# Editing a nanobody against a nonstructural protein

The starting design was a 112-residue nanobody (VHH) aimed at a nonstructural protein, or possibly a single domain of it.

Target sequence: MKYFVFAIRDAKVGFMAPTVEQNAPSAVRNFEHAVQNSFSLMNSHPGDYDLYQIGTFDSDSGEIEKQLPEHLCSASDIVR

Starting nanobody sequence: EVQLVESGGGLVQAGGSLRLSCVASGITISDHLMAWYRQPPGNERDWVATILDTRTFYADSVKGRFTVSRDNAKNTLYLQMNSLEPEDTATYYCWDLDEDIWGQGTLVTVSS

Computed backbone of the complex, before any changes:
């Protein structure tokens, strides 16, 4: 089964630890939920955080393939 | 029966516009996570846009040119495509992620 690898980029630090989701819309929904958490830095500093797709993961072979990071959304589009 | 039916595709010259429709039947899509995908000839399906409640999200390649919207009264998802480029040529699919159903697709061909 093919999964996609996602990571949030913190403009001050760099990419955070990646996660794996089956598709981009699911990753966006999970990101939106995390950004709306009023205790998170993404809620209080949304201009610093963006979600990217950075690769694929094949659950049958265990192979990971990198890709050029593709921007999916900004935390500032969620908090406003 | 539950289905999504896309329409509005066709042949258009570069710089032109099209509006795609995805009409849902057998389900109500008003609060569903919905997306548009496209499959260029000989390639995999690529994410285009997502709508979650009233918020919309776009792939970089279409940001500023495409707009996704939803008309709850008509149970219909739309994709307004402006400033079309030959690279936008693809079959466009709508996807209801909450029900895990796809439409049949509608072909968009952008000529130079």
């Amino acid at each position: 089964m093919k999964y996609f690898v996602f990571a949030i980029r913190d403009a001050k630090v760099g990419f955070m630890a990646p996660t794996v989701e089956q598709n981009a819309p699911s990753a966006v929904r999970n990101f939106e939920h995390a950004v709306q958490n009023s205790f998170s830095l993404m809620n209080s500093h949304p201009g610093d955080y963006d979600l990217y797709q950075i690769g694929t993961f094949d659950s049958d072979s265990g192979e990971i393939e990198k890709q050029l990071p593709e921007h999916l959304c900004s935390a500032s589009d969620i908090v406003r | 029966e539950v289905q999504l039916v896309e329409s509005g595709g066709g042949l258009v010259q570069a710089g032109g516009s099209l509006r795609l429709s995805c009409v849902a039947s057998g389900i109500t899509i008003s609060d569903h996570l919905m997306a548009w995908y496209r499959q260029p000839p000989g390639n995999e399906r690529d994410w285009v846009a997502t709508i979650l409640d009233t918020r919309t999200f776009y792939a970089d390649s279409v940001k500023g040119r495409f707009t996704v919207s939803r008309d709850n009264a008509k149970n219909t998802l739309y994709l307004q495509m402006n400033s079309l480029e030959p690279e936008d040529t693809a079959t466009y699919y709508c996807w209801d992620l909450d029900e895990d159903i796809w439409g049949q697709g509608t072909l968009v061909t952008v000529s130079s």

Numbering runs sequentially along each chain and follows no antibody scheme. All structures here are computer models, and effects on binding were predicted from them, never measured.

The nanobody sat against a target helix carrying A24, P25, V28, R29 and E32. Its L33, A35, Y37, W47, T50 and L97 gathered around the target's P25, while its F57 reached from V28 across to C73 and I78. Salt bridges joined binder D98 to target R29, binder R55 to target E32, and binder E44 to target K2. This design was the first lead, and each trial was compared with the current lead.

## Trial 1: Y to V at position 58

The binder's Y58, in CDR2, only grazed the target's H71 and L72. With valine there, predicted binding was essentially unchanged, and the edit was not kept. V58 brushed the same residues, suggesting that the aromatic ring had contributed little.

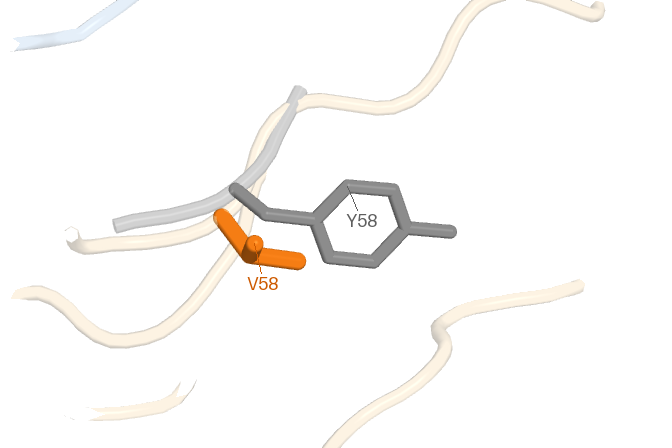
Y to V at position 58, with old side chains gray and new ones orange; target residues are blue in these close-ups, but none is near enough to appear here. These views use one predicted model apiece and draw its polar contacts as dashes; the description keeps to bonds found in a majority of the models.

## Trial 2: L to V at position 97

In CDR3, L97 rested against the target's P25. The variant outperformed the starting design in silico and became the current lead.

V97 still touched P25. Elsewhere, binder W47 gained target V28, binder F57 took over packing on target E32 from L52, and binder D60 formed a hydrogen bond to target H71. The shorter side chain may have let the whole binding face settle more favorably.

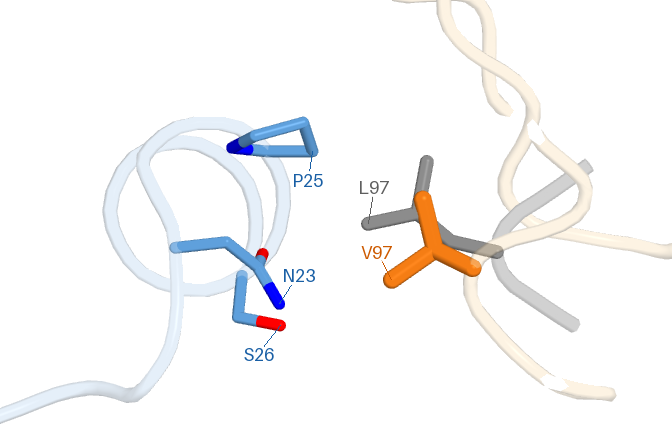
L to V at position 97, beside the target's N23, P25 and S26.

## Trial 3: F to W at position 57

The binder's F57, in CDR2, lay against the target's V28, E32, C73 and I78. Computed binding went down sharply with tryptophan, and F57 stayed. The variant could not be placed reliably on the target. Its double ring was perhaps too large for a patch that accommodated phenylalanine.

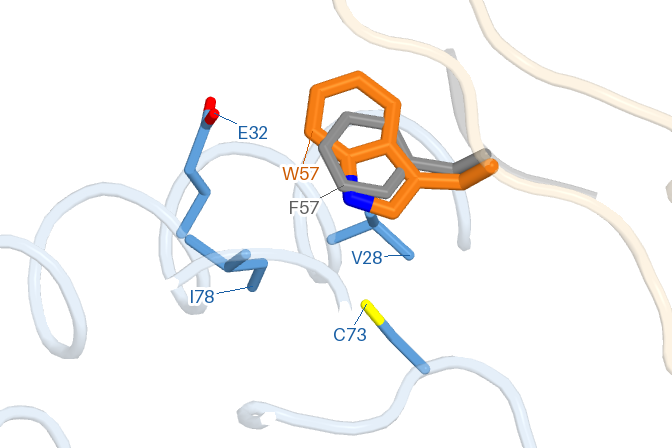
F to W at position 57, with the target's V28, E32, C73 and I78.

## Trial 4: D to P at position 98

D98, in CDR3, formed a salt bridge with the target's R29. The proline variant was predicted to bind far more weakly and was dropped. No dependable bound arrangement emerged. Proline removes the negative charge and restricts the backbone, and either could have mattered.

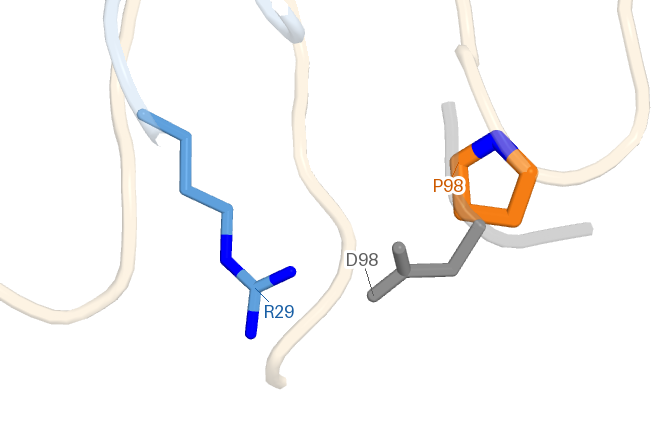
D to P at position 98, near the target's R29.

## Trial 5: D to W at position 98

The same aspartate, paired with the target's R29, was next replaced by tryptophan. This variant greatly underperformed in silico and was discarded, its position on the target uncertain. Tryptophan can stack against arginine and leaves the backbone freer than proline does, so the lost charge was the simplest explanation covering both trials.

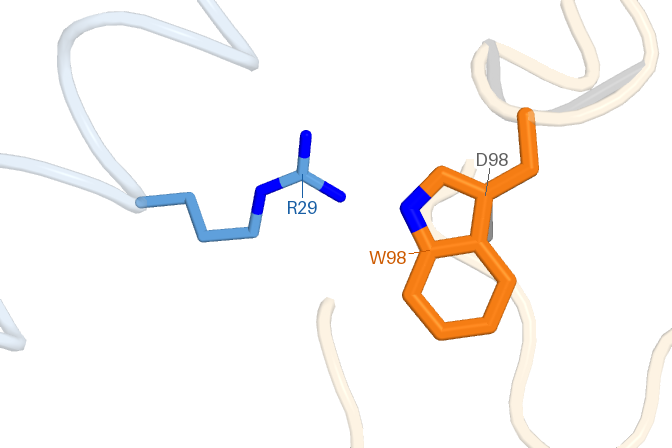
D to W at position 98, overlaid on the earlier design's pose, with the target's R29.

## Trial 6: T to D at position 54 and V to L at position 97

T54, in CDR2, had no consistent contact with the target, and V97 lay against the target's P25. Predicted binding was reduced, so the current lead stood.

D54 found no steady partner, and L97 still met P25. However, the contacts that binder W47, F57 and D60 had gained in trial 2 disappeared. That reversal pointed to the returning leucine, although an effect of D54 could not be excluded.

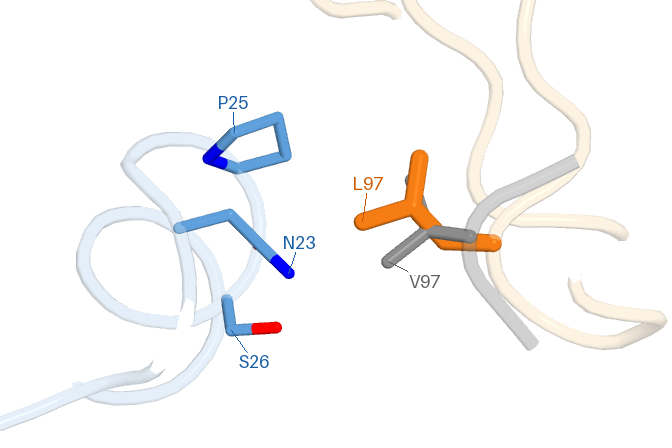
V to L at position 97, with the target's N23, P25 and S26.

## Trial 7: T to E at position 50

T50, in CDR2, was among the binder residues surrounding the target's P25. Glutamate sent computed binding steeply down and was not retained. The model offered no trustworthy placement. Burying a charge against a nonpolar proline ring, with the target's acidic E32 nearby, was probably costly.

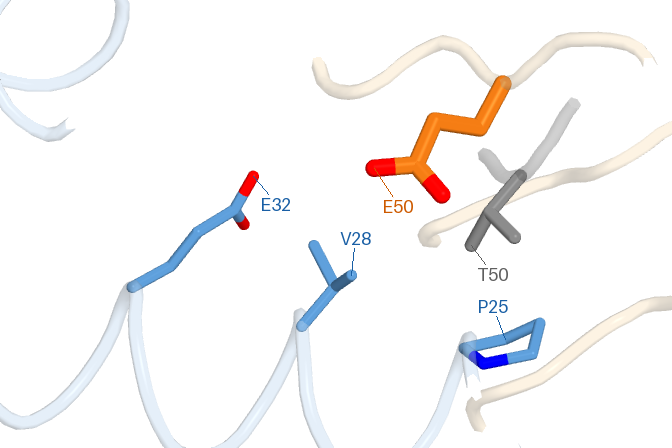
T to E at position 50, facing the target's P25, V28 and E32.

## Trial 8: T to L at position 50 and F to G at position 57

T50 touched the target's P25, and F57 covered its V28, E32, C73 and I78. Together, the edits greatly reduced predicted binding, and neither was kept. How the variant would sit was unresolved. Glycine strips away the whole aromatic side chain, a plausible cause, but leucine's share could not be separated.

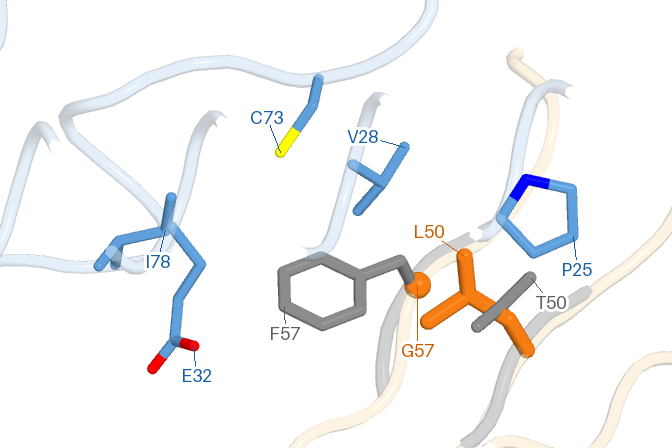
T to L at position 50 and F to G at position 57, overlaid on the earlier design's pose, with the target's P25, V28, E32, C73 and I78.

## Trial 9: R to G at position 55 and D to L at position 98

R55, in CDR2, packed against the target's E32 and formed a salt bridge with it, while D98 paired with the target's R29. The variant fell far short of the current lead in silico and was set aside. It had no convincing bound structure, possibly because both charge pairs with the helix were removed at once.

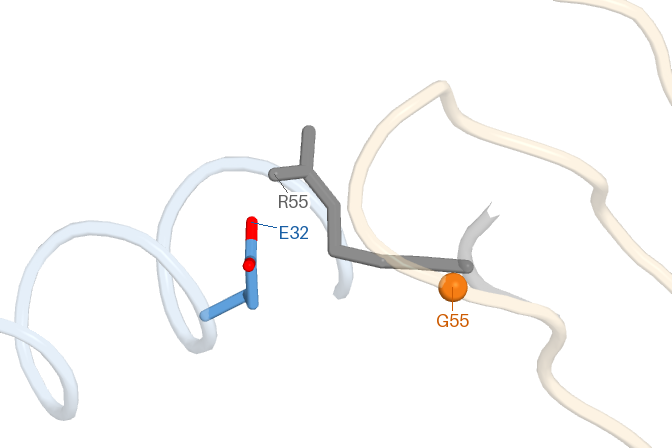
R to G at position 55, overlaid on the earlier design's pose, with the target's E32.

## Trial 10: L to S at position 33

In CDR1, L33 leaned on the target's P25 and R29. Much weaker binding was predicted with serine, so leucine remained. The complex could not be modelled with confidence. A small polar side chain presumably could not cover the proline ring and the arginine's hydrocarbon stem as leucine had.

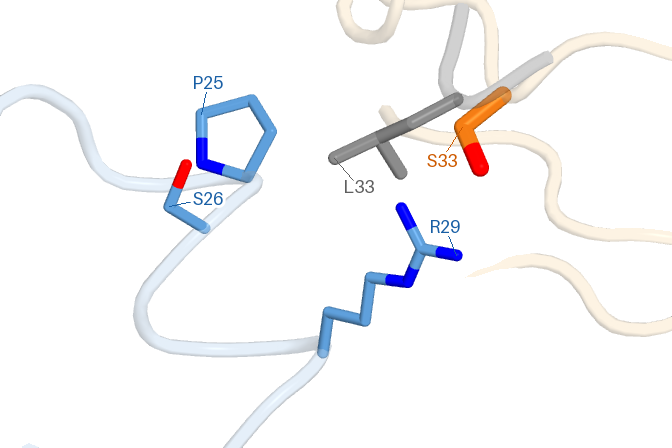
L to S at position 33, with the target's P25, S26 and R29.

## Trial 11: L to Y at position 33 and L to D at position 52

L33 contacted the target's P25 and R29, and L52, in CDR2, also lay against R29. Computed binding dropped heavily, and both edits were abandoned. No reliable pose was found. Tyrosine may have crowded the helix, or aspartate may have traded useful packing for repulsion from the target's E32.

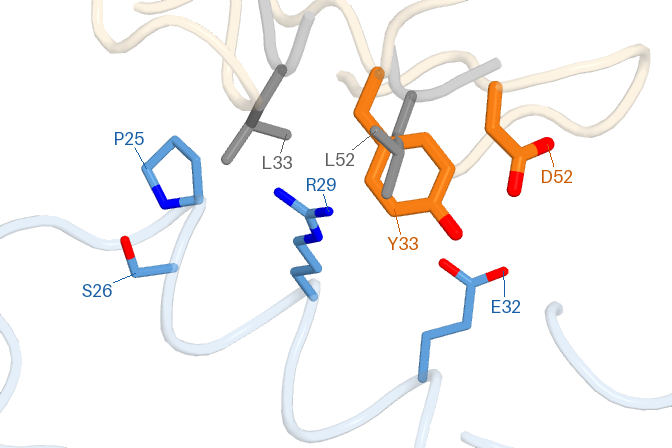
L to Y at position 33 and L to D at position 52, with the target's P25, S26, R29 and E32.

## Trial 12: T to I at position 50 and L to F at position 52

T50 met the target's P25, and L52 met its R29. This variant was predicted to bind far more tightly and became the current lead, carrying V97 with it.

I50 reached both P25 and V28, while F52 spread across R29 and E32. Isoleucine keeps threonine's branching near the backbone but is larger and nonpolar, and a phenyl ring can lie along the stems of charged side chains. Fuller coverage of the helix likely explained the gain, though neither edit was tested alone.

There were trade-offs. Binder A35 eased away from P25, binder W47 lost P25 and V28, and binder D46 came near the target's similarly charged E70.

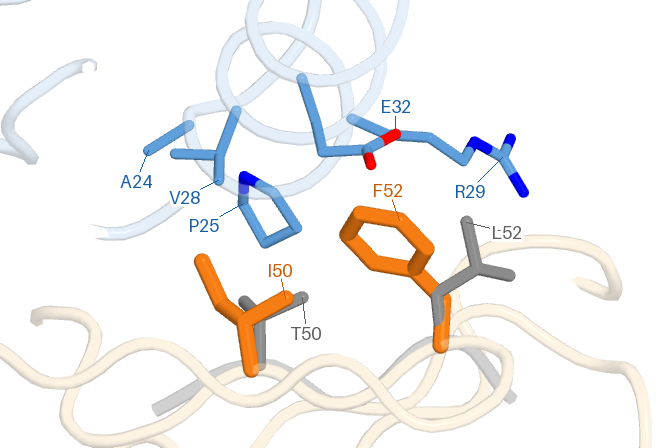
T to I at position 50 and L to F at position 52, with the target's A24, P25, V28, R29 and E32.

## Trial 13: A to I at position 35 and F to M at position 57

A35, in CDR1, now only skimmed the target's P25, while F57 still covered its V28, E32, C73 and I78. The pair underperformed by a wide margin in silico and was not carried forward. The bound arrangement was uncertain. Isoleucine might have lacked room, or flexible methionine might have been a poor substitute for a flat ring.

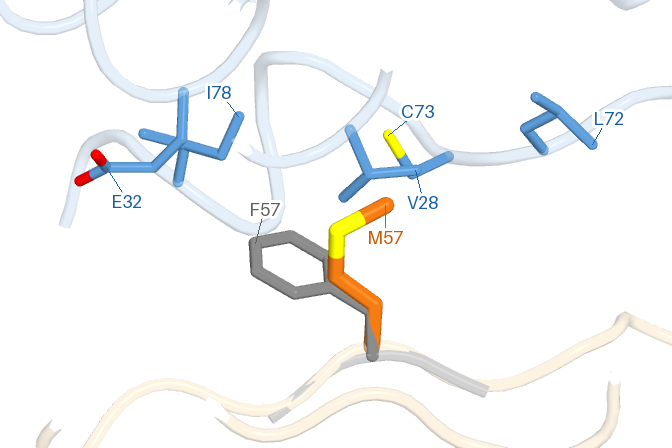
F to M at position 57, overlaid on the earlier design's pose, with the target's V28, E32, L72, C73 and I78.

## Trial 14: H to D at position 32

The binder's H32, in CDR1, made no lasting contact with the target. Computed binding stayed about level, and the current lead was unchanged. D32 had no regular partner either, which probably explained why the new charge mattered so little.

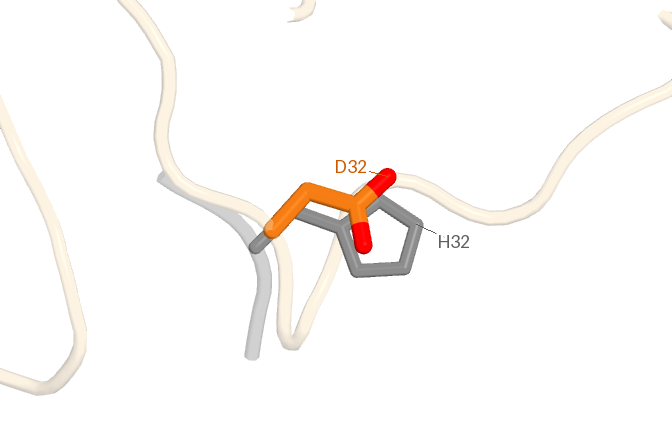
H to D at binder position 32, with no target residue near enough to be drawn.

## Trial 15: L to T at position 33 and R to D at position 55

L33 lay on the target's P25 and R29. In the current lead, R55 formed a salt bridge with the target's E32 and hydrogen bonds to its backbone at D77 and I78. Predicted binding was greatly reduced, and the edits were dropped.

T33 made a hydrogen bond to R29 but lost leucine's packing. D55 still touched E32, now setting one negative charge beside another. Both changes plausibly contributed.

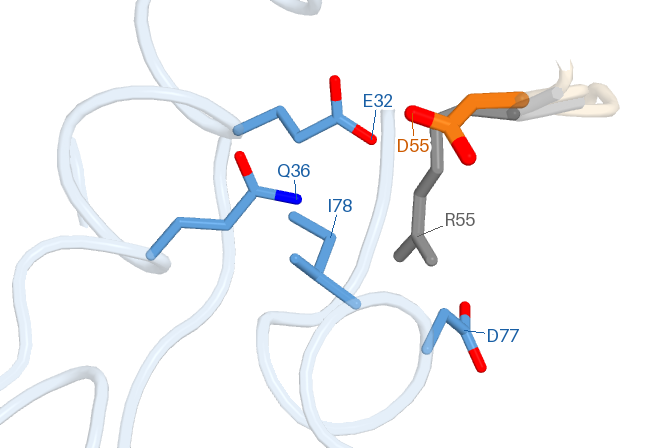
R to D at position 55, with the target's E32, Q36, D77 and I78.

## Trial 16: F to L at position 57

F57 spanned the target's V28, E32, C73 and I78. With leucine, the nanobody was predicted to bind much more weakly, so phenylalanine stayed.

L57 touched D77 and I78 but no longer reached V28, E32 or C73, and binder R55 lost its salt bridge to E32. Taken with the tryptophan result, this suggested that the patch needed phenylalanine's particular size and shape as well as its nonpolar character.

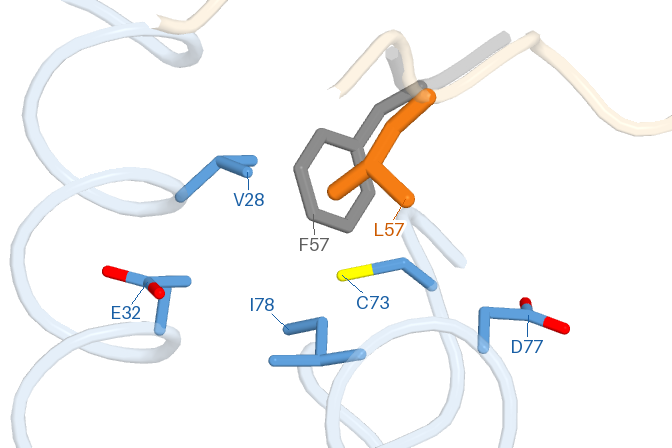
F to L at position 57, with the target's V28, E32, C73, D77 and I78.

## Trial 17: I to L at position 50 and D to H at position 98

I50 sat against the target's P25 and V28, and D98 was paired with its R29. Computed binding went far down, and neither edit was adopted. The variant had no well-defined placement. Losing the negative charge at 98 fitted the earlier results there, though leucine's different branching might also have hurt.

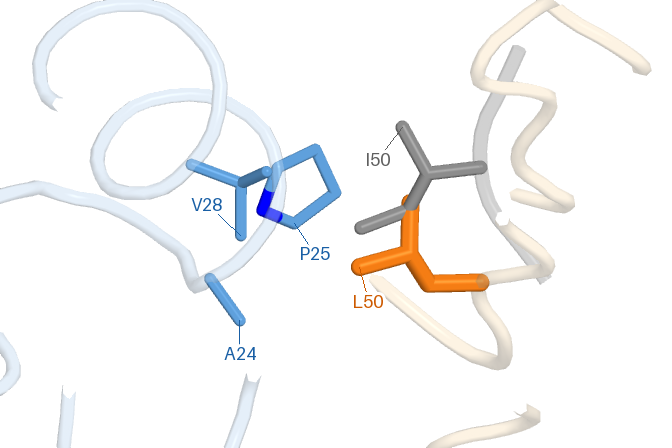
I to L at position 50, with the target's A24, P25 and V28.

## Trial 18: R to K at position 55 and Y to V at position 58

R55 held the target's E32 in a salt bridge and hydrogen-bonded to its backbone at D77 and I78. Y58 lightly brushed the target's L72. Predicted binding was improved, and the variant became the current lead.

K55 kept the salt bridge and packed against E32, without the backbone hydrogen bonds. V58 remained at the fringe near L72. Valine had made little difference in trial 1, hinting that lysine mattered more, but that test used a different background. The contacts did not clearly explain the gain.

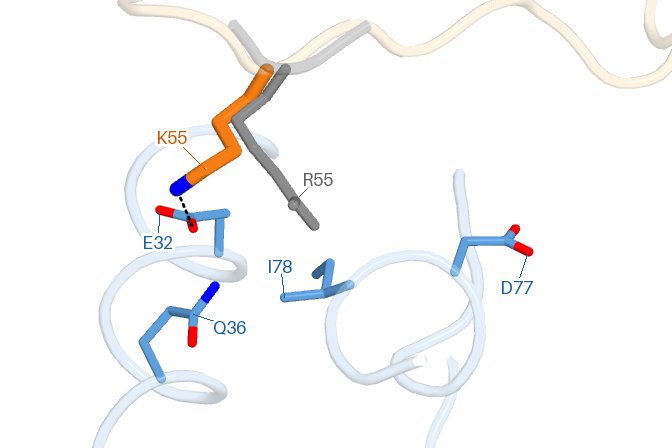
R to K at position 55, with the target's E32, Q36, D77 and I78.

## Trial 19: L to M at position 33 and F to W at position 52

L33 touched the target's P25 and R29, and F52 covered its R29 and E32. The variant markedly underperformed the current lead in silico and was not kept.

M33 retained leucine's partners, W52 added target V28, and binder W95 gained target P25, while binder F57 lost target E32. The larger ring may have disturbed F57, but the contacts alone did not account for so large a drop.

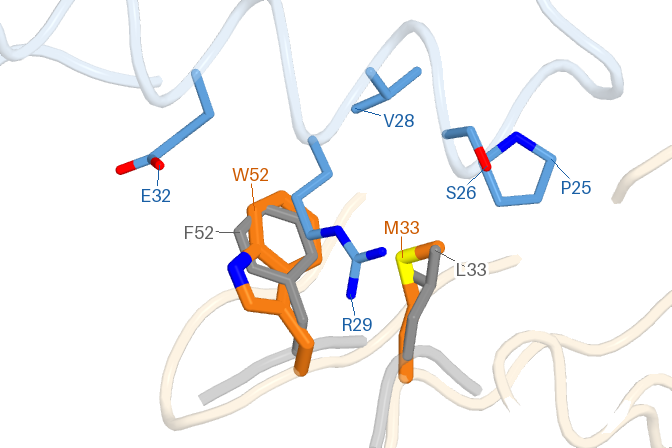
L to M at position 33 and F to W at position 52, with the target's P25, S26, V28, R29 and E32.

## The resulting design

The best design overall came from trial 18 and differed from the start at I50, F52, K55, V58 and V97. It was predicted to bind far more tightly than the starting nanobody, and its interface was modelled with confidence.

Final nanobody sequence: EVQLVESGGGLVQAGGSLRLSCVASGITISDHLMAWYRQPPGNERDWVAIIFDTKTFVADSVKGRFTVSRDNAKNTLYLQMNSLEPEDTATYYCWDVDEDIWGQGTLVTVSS

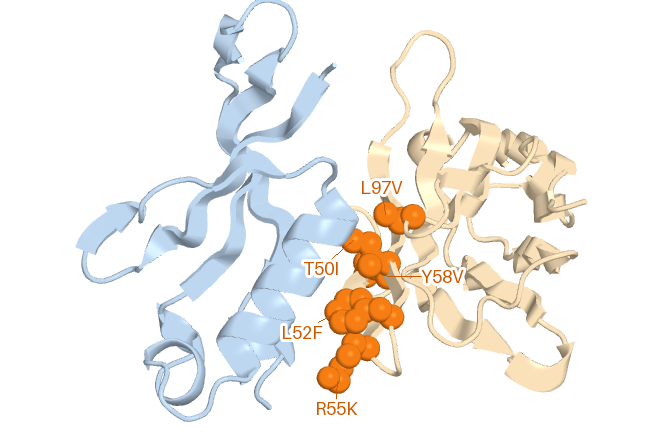
The whole final complex, with the target pale blue, the nanobody pale orange and the side chains that differ from the start as orange spheres.

## What this target wants from a binder

The predictions favored close nonpolar packing along the target's helix. Around its P25 and V28, that meant binder L33, I50 and V97, supported by Y37. They also favored phenylalanine at 52, lying over the target's R29 and E32, and at 57, linking the helix to C73 and I78. I50 and F52 were supported only as a pair.

Opposite charges were preferred beside this packing: aspartate at binder position 98 for target R29, and a positive side chain at 55 for target E32, with lysine in the best design. In that model, the framework added W47 against target A24 and L72, salt bridges from E44 to target K2 and from K63 to target D77, and a hydrogen bond from D60 to target H71. Binder positions 32 and 58 tolerated the substitutions tried.

The predictions argued against small polar residues at 33, a negative charge at 50 or 55, losing the aspartate at 98, and each replacement tried for F57. Extra bulk was no dependable route to tighter predicted binding, since every variant that introduced a tryptophan fared much worse.